Substitutions in a minibinder against a DUF2769 domain-containing protein

The target is a DUF2769 domain-containing protein from Methanobacteriaceae.

Target sequence: MNKEKFEIPYIKENIIRCLCPTCPVQENSTCAKEKMMNFQELLQSEDDPKPEDYPGMYCANGKAECEDIETEKNCLCNECMVYKEFGLENAKPDFLYCSDGKAMKK

Starting binder sequence: SVRERMIDLFVENYSAFNRIVNEPASAEERLRMLEEAYENMLRAHREFYERYKGRMSEELLREFLRVAEKQTQFFEEQLEVLRREVERERQ

Predicted structure:
Amino acid sequence: MNKEKFEIPYIKENIIRCLCPTCPVQENSTCAKEKMMNFQELLQSEDDPKPEDYPGMYCANGKAECEDIETEKNCLCNECMVYKEFGLENAKPDFLYCSDGKAMKK
Amino acid sequence: SVRERMIDLFVENYSAFNRIVNEPASAEERLRMLEEAYENMLRAHREFYERYKGRMSEELLREFLRVAEKQTQFFEEQLEVLRREVERERQ
Repeated sequence: MNKEKFEIPYIKENIIRCLCPTCPVQENSTCAKEKMMNFQELLQSEDDPKPEDYPGMYCANGKAECEDIETEKNCLCNECMVYKEFGLENAKPDFLYCSDGKAMKK
Repeated sequence: SVRERMIDLFVENYSAFNRIVNEPASAEERLRMLEEAYENMLRAHREFYERYKGRMSEELLREFLRVAEKQTQFFEEQLEVLRREVERERQ
């Protein structure tokens, strides 16, 4: 069965609204912290960052590359402006995209 | 390590910004929050430098200063965006 993905543009406007870097799931991830450190410079670039450079937007691009996340902690998707704007409560999965993969239409 | 503390510093500053952008509040209230976060960021950069300047390699110090400059520029850009939003709402 073919499933359609949600159309969530991977652009700076959505990236800076994404709560994943702040999420308790990634709070103790050394991998995610290193990506965020390097990402500070990428935010000042003319180019949009690549998905592998940013520990977030998993709803758009799929599972986190970082393996040291803590998926048992509270996911912040229901507070995220990207989640709200694109209606992701209607998606499958409908949260925890960092672990379960990108948002797909039901 | 000092580098791990530097990473935590920059991540914590970004997290403050990130929460403000997602705050269900008026643009004017978010602007006040971001102005406070900007001042807190600048103070945190200075305090880190003063605390660790004698314990940073030349390479680590250059990394710190470069990233601090970029983070400052990012906050200043986002302050300008939000100030324009507030001005539009007041028209």

Every structure and outcome here reflects a computed view of the interface, and none comes from a laboratory measurement.

Does the I7L variant weaken or strengthen the binder's association with the target? It is predicted to do neither. I7, in the binder's first helix, rests against the target's K33 and M37. Leucine keeps those contacts and also reaches E34, so either aliphatic side chain seems to serve. The starting design remains the baseline, the best design so far, on which each step is made.

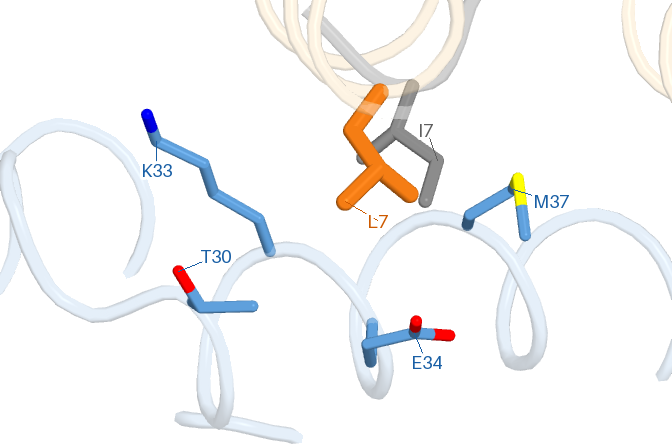
I7L near target residues K33, E34 and M37, with the old side chain in gray, the new one in orange and the target's residues in blue. Throughout, dashed lines are the polar contacts of just the one model drawn; the text counts only contacts that most of the models share.

Does the F74I variant hold on to the target more tightly? Seemingly not; its modelled grip stays similar. F74, in the binder's third helix, lies against the target's hydrophobic I16 and L43. Isoleucine keeps L43 and trades I16 for Q40 and Q44, which suggests that a smaller nonpolar group can find comparable packing. The baseline keeps F74.

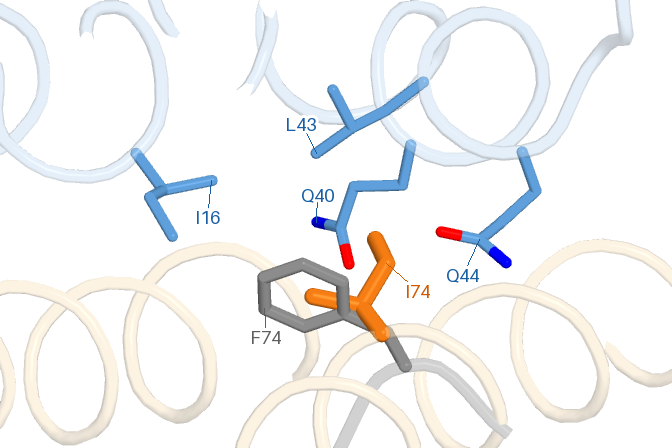
F74I with target residues I16, Q40, L43 and Q44.

Say F74H goes into the binder. Gain, loss, or no real change in binding? A predicted loss, so it is not kept. Histidine still meets the target's I16 and L43, but its polar ring is probably a poorer partner for them. Elsewhere, the binder's N18 loses its hydrogen bond to the target's T22.

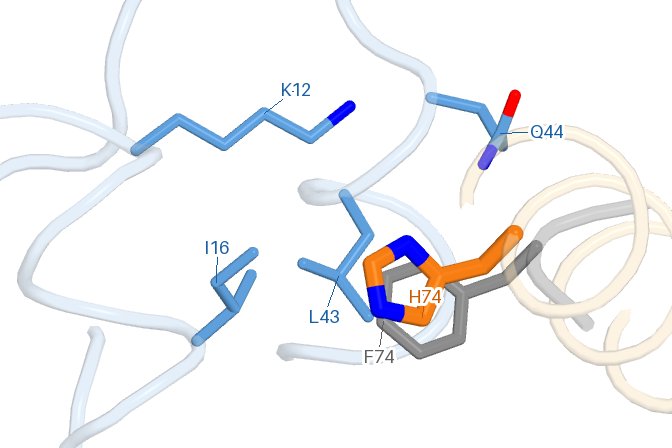
F74H with target residues K12, I16, L43 and Q44.

Does R66L make the binder bind the target better? No, it is predicted to bind worse. R66, in the third helix, touches the target's E41 and forms a salt bridge with it. Leucine preserves the touch but cannot pair with the carboxylate, so the charge appears to be what matters. Arginine stays.

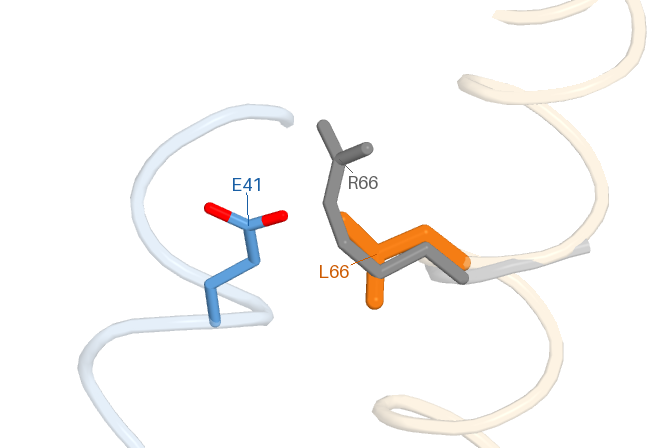
R66L with target residue E41.

Does S15D weaken or strengthen the association? Neither, by prediction. S15, in the first helix, only grazes the target's P21 and T22. Aspartate settles against T22, while the binder's N18 loses its hydrogen bond to that residue and its contact with the target's L19. These and other shifts may cancel out, and the baseline is unchanged.

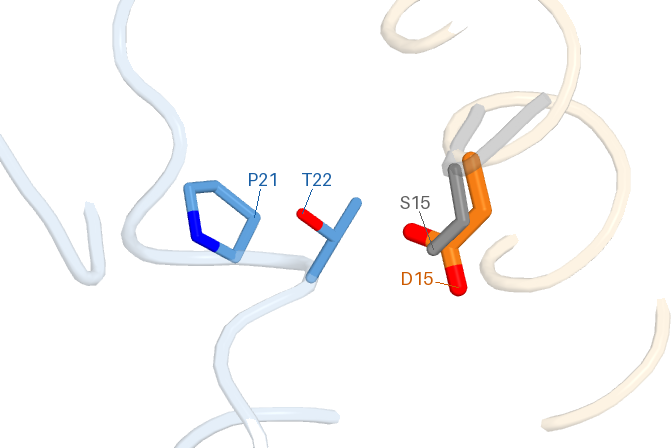
S15D with target residues P21 and T22.

Does the K70F variant grip the target more tightly? Apparently not; the computed hold is much the same. The binder's K70, in the third helix, lies along the target's E41 and Q44, and phenylalanine does likewise. The lysine has no salt bridge to lose, which may explain why its charge is dispensable. The substitution is not carried forward.

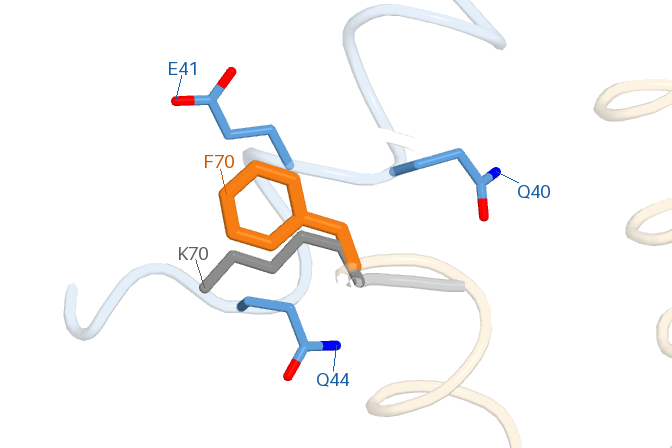
K70F with target residues Q40, E41 and Q44.

Suppose the binder carries F74D. Gain, loss, or no real change? A large predicted loss. The variant cannot be placed reliably on the target, so there are no new contacts to compare. A likely cause is the cost of putting a short, charged side chain where phenylalanine covers the target's I16 and L43. F74 stays.

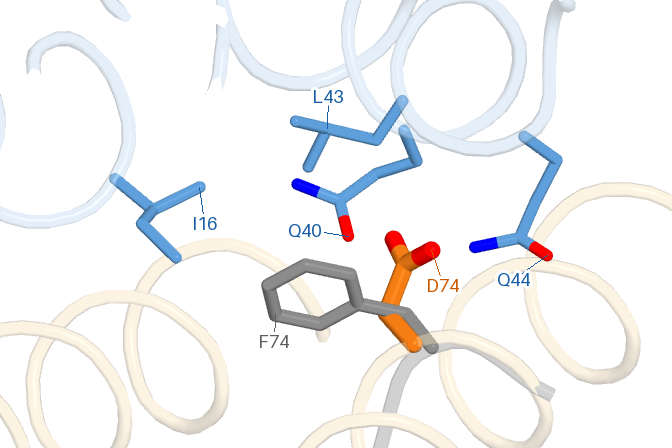
F74D, with the variant laid onto the earlier design's pose, beside target residues I16, Q40, L43 and Q44.

Does N22L improve binding? No, predicted binding is far worse. N22, in the first helix, hydrogen-bonds to the backbone of the target's R17 and M81 and nestles against L19 and M81. Leucine is similar in size but cannot make those bonds, and it touches only R17. The binder's neighbouring N18 also loses its bond to the backbone of the target's C18. The amide seems to anchor this end of the helix, and the baseline keeps it.

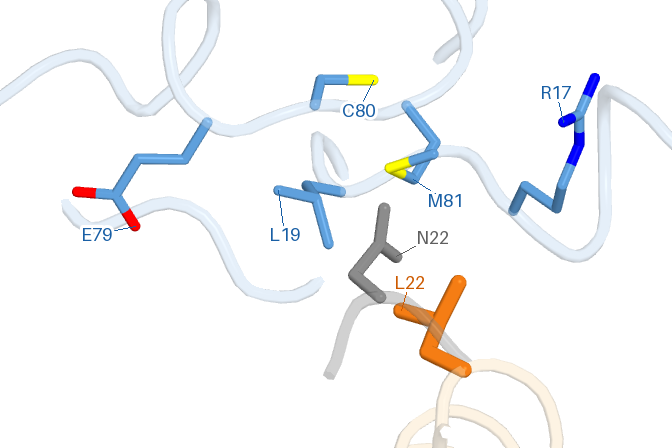
N22L with target residues R17, L19, E79, C80 and M81.

Does the E63K variant weaken or strengthen the association with the target? It is predicted to strengthen it. E63, in the third helix, simply leans on the target's M37. Lysine instead forms a hydrogen bond to N38 and a salt bridge with E41. Replacing a negative charge with a positive one near that glutamate plausibly explains the gain, in keeping with the R66L result. The E63K variant becomes the baseline.

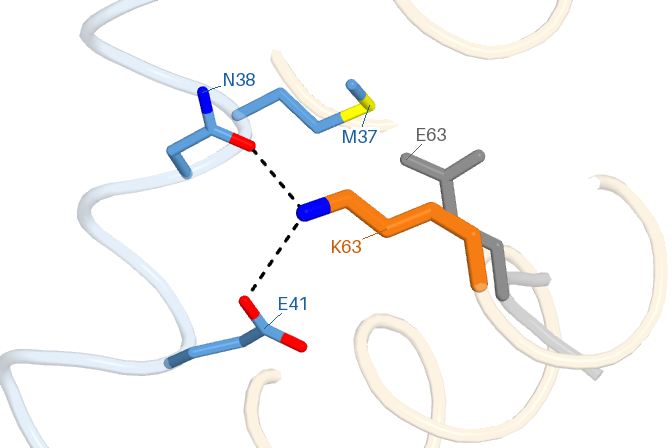
E63K with target residues M37, N38 and E41.

Does adding R3K tighten the hold on the target? Seemingly not; the predicted grip stays similar. R3, at the start of the first helix, forms a salt bridge with the target's E34, and lysine forms it too. Either positive side chain appears adequate, and the baseline retains R3.

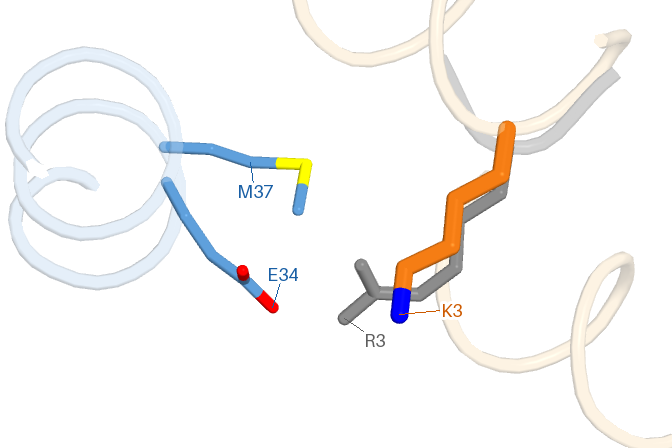
R3K with target residues E34 and M37.

Say this step introduces N22R. Gain, loss, or no real change in binding? A computed loss. Arginine stays against the target's L19 and finds a salt bridge with E79, but gives up asparagine's hydrogen bonds to the backbone of R17 and M81. The binder's S15 also loses the hydrogen bond it makes to the target's T22 in the current baseline. The new charge pair apparently cannot repay these losses, so N22 stays.

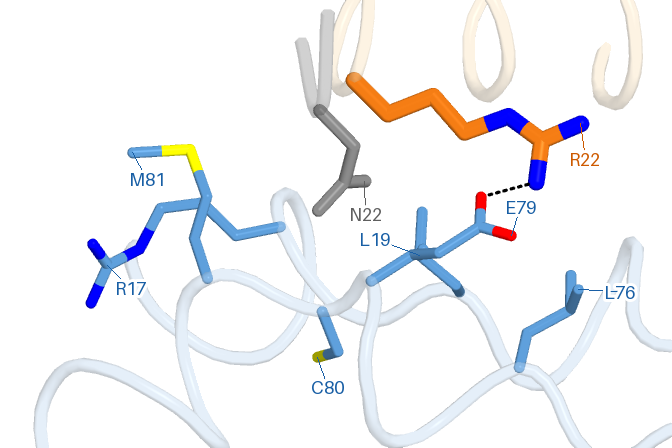
N22R with target residues R17, L19, E79 and M81.

Does N22D make the binder bind better? No, it is expected to bind worse, and it is set aside. Aspartate has nearly the shape of asparagine, yet it retains only the contact with the target's M81, and the backbone hydrogen bonds disappear. Its side chain can accept hydrogen bonds but cannot donate them. Together with leucine and arginine, it suggests that this site needs a donor held at just the right reach.

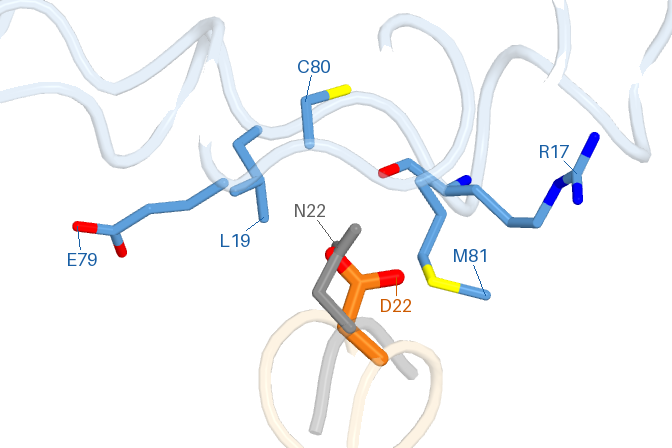
N22D with target residues R17, L19, C80 and M81.

Does E12K weaken or strengthen the association? The prediction is that it does neither. Binder position 12, in the first helix, makes no lasting contact with the target as glutamate or as lysine. A salt bridge appears elsewhere, between the binder's E77 and the target's own K12, without evident benefit. The baseline stands.

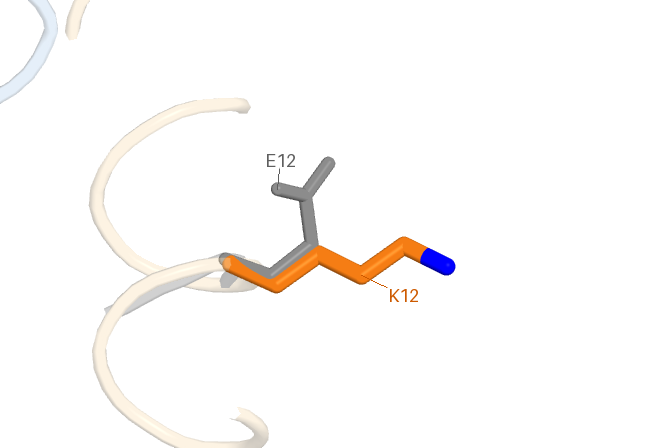
E12K, with no target residue close enough to be drawn.

Does the E12D variant hold on more tightly? Seemingly not; its modelled grip is about the same. Aspartate keeps the charge on a shorter side chain and, like glutamate, has no steady partner on the target. That probably explains why both shortening and charge reversal are tolerated here. The binder keeps E12.

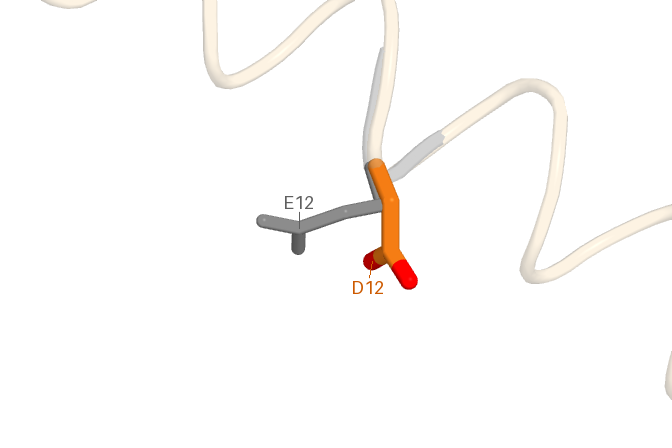
E12D, with no target residue near enough to appear.

Suppose F17Y is built into the binder. Gain, loss, or no real change? A predicted gain. F17, in the first helix, sits against the target's I16. Tyrosine preserves that contact and adds a hydrogen bond to the backbone of the same residue, so its hydroxyl is the likely source of the benefit. Among other shifts, the binder's Y14 reaches the target's F39, while the binder's V11 lets go of the target's K33 and M36. The baseline now carries both E63K and F17Y.

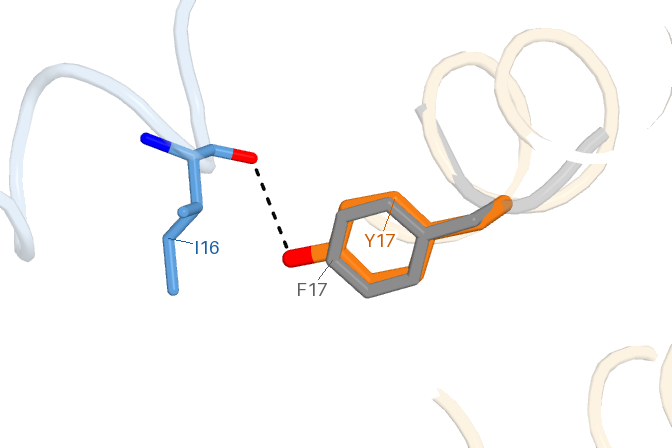
F17Y with target residue I16.

Does Q78L make the binder bind the target better? No, it is predicted to bind far worse. Position 78, in the third helix, only brushes the target's I16 with either side chain, so its own contacts do not explain the result. Across the interface, the binder's Y14 loses the target's F39 and Q40, and the binder's S15 loses its bond to T22, hinting at an indirect effect. Q78 is retained.

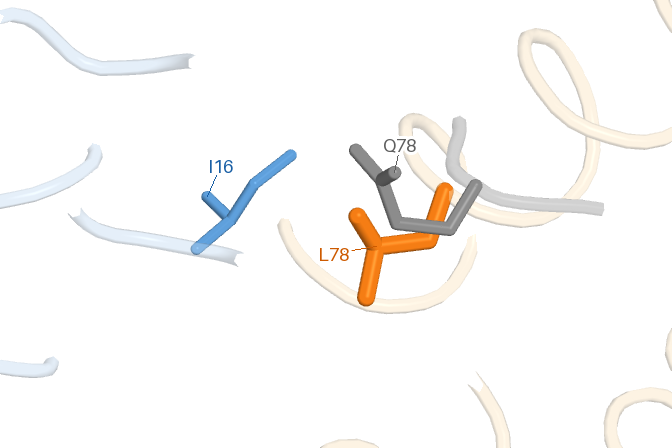
Q78L with target residue I16.

Does the Y14L variant weaken or strengthen the association? It greatly weakens it in the prediction. Y14, in the first helix, spans the target's M36, F39 and Q40, whereas leucine reaches only M36. The binder's S15 and Y17 also lose their hydrogen bonds to the target. The large ring probably both fills this surface and helps seat its neighbours, and it remains in the baseline.

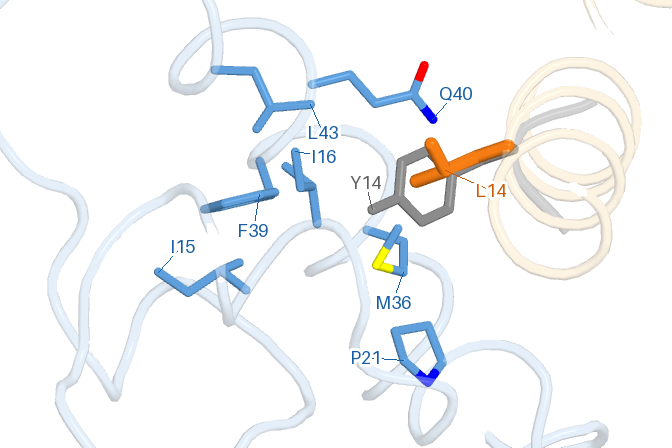
Y14L with target residues including P21, M36, F39 and Q40.

Does the F74W variant hold on to the target more tightly? Seemingly not; its predicted grip loosens sharply. Tryptophan touches the target's I16 and L43 as phenylalanine does, but the binder's Y14 loses the target's F39, and the binder's S15 and Y17 lose their hydrogen bonds. The bulkier ring may push the first helix out of place. Taken with isoleucine, histidine and aspartate, this points to a site suited to a nonpolar group no larger than phenylalanine. F74 stays.

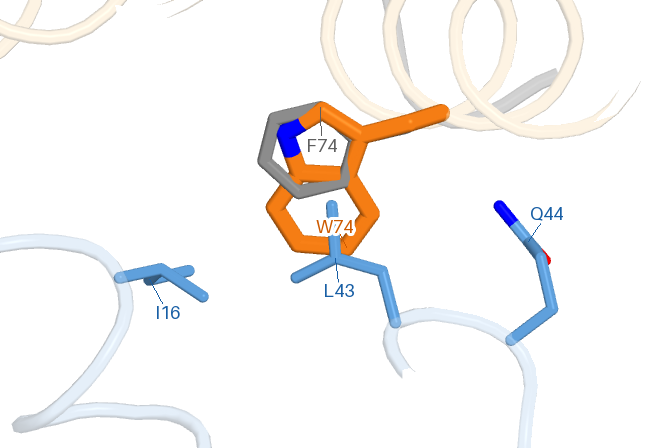
F74W with target residues I16, L43 and Q44.

The best design overall is the starting binder with E63K and F17Y. It is predicted to bind better than the start, and its interface is modelled with confidence.

Final binder sequence: SVRERMIDLFVENYSAYNRIVNEPASAEERLRMLEEAYENMLRAHREFYERYKGRMSEELLRKFLRVAEKQTQFFEEQLEVLRREVERERQ

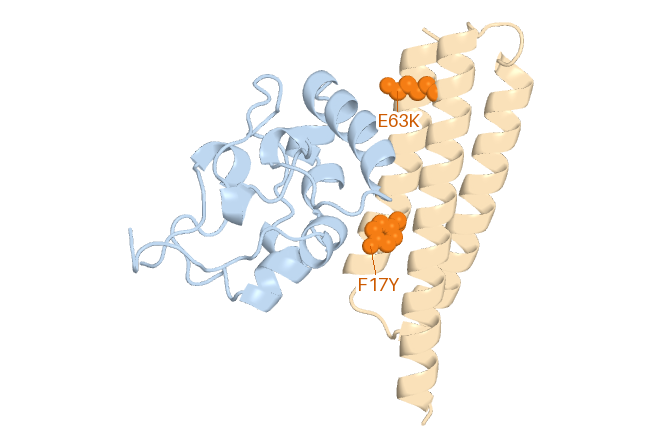
The whole final complex, with the target in pale blue, the binder in pale orange and the side chains changed by F17Y and E63K as orange spheres.

Against this target, the predictions favor a binder whose first and third helices combine nonpolar packing with well-placed hydrogen bonds. In the first helix, that means a large aromatic at position 14 across the target's M36, F39 and Q40, tyrosine at 17 to bond with the backbone of I16, and asparagine at 22 for the backbone of R17 and M81. The binder's N18 bonds to the target's C18 and T22, and the binder's M6 and F10 cover M37, though no step tests these positions.

In the third helix, the predictions favor phenylalanine or isoleucine at 74, beside the target's L43, and positive charges at 63 and 66, facing the target's E41. Glutamine at 78 is strongly preferred to leucine, for unclear reasons. Binder positions 3, 7, 12, 15 and 70 tolerate the substitutions tried without gaining from them. The changes to avoid, by prediction, are shrinking the binder's Y14 to leucine, replacing the amide at 22, removing the charge at 66, and putting a polar, charged or oversized side chain at 74.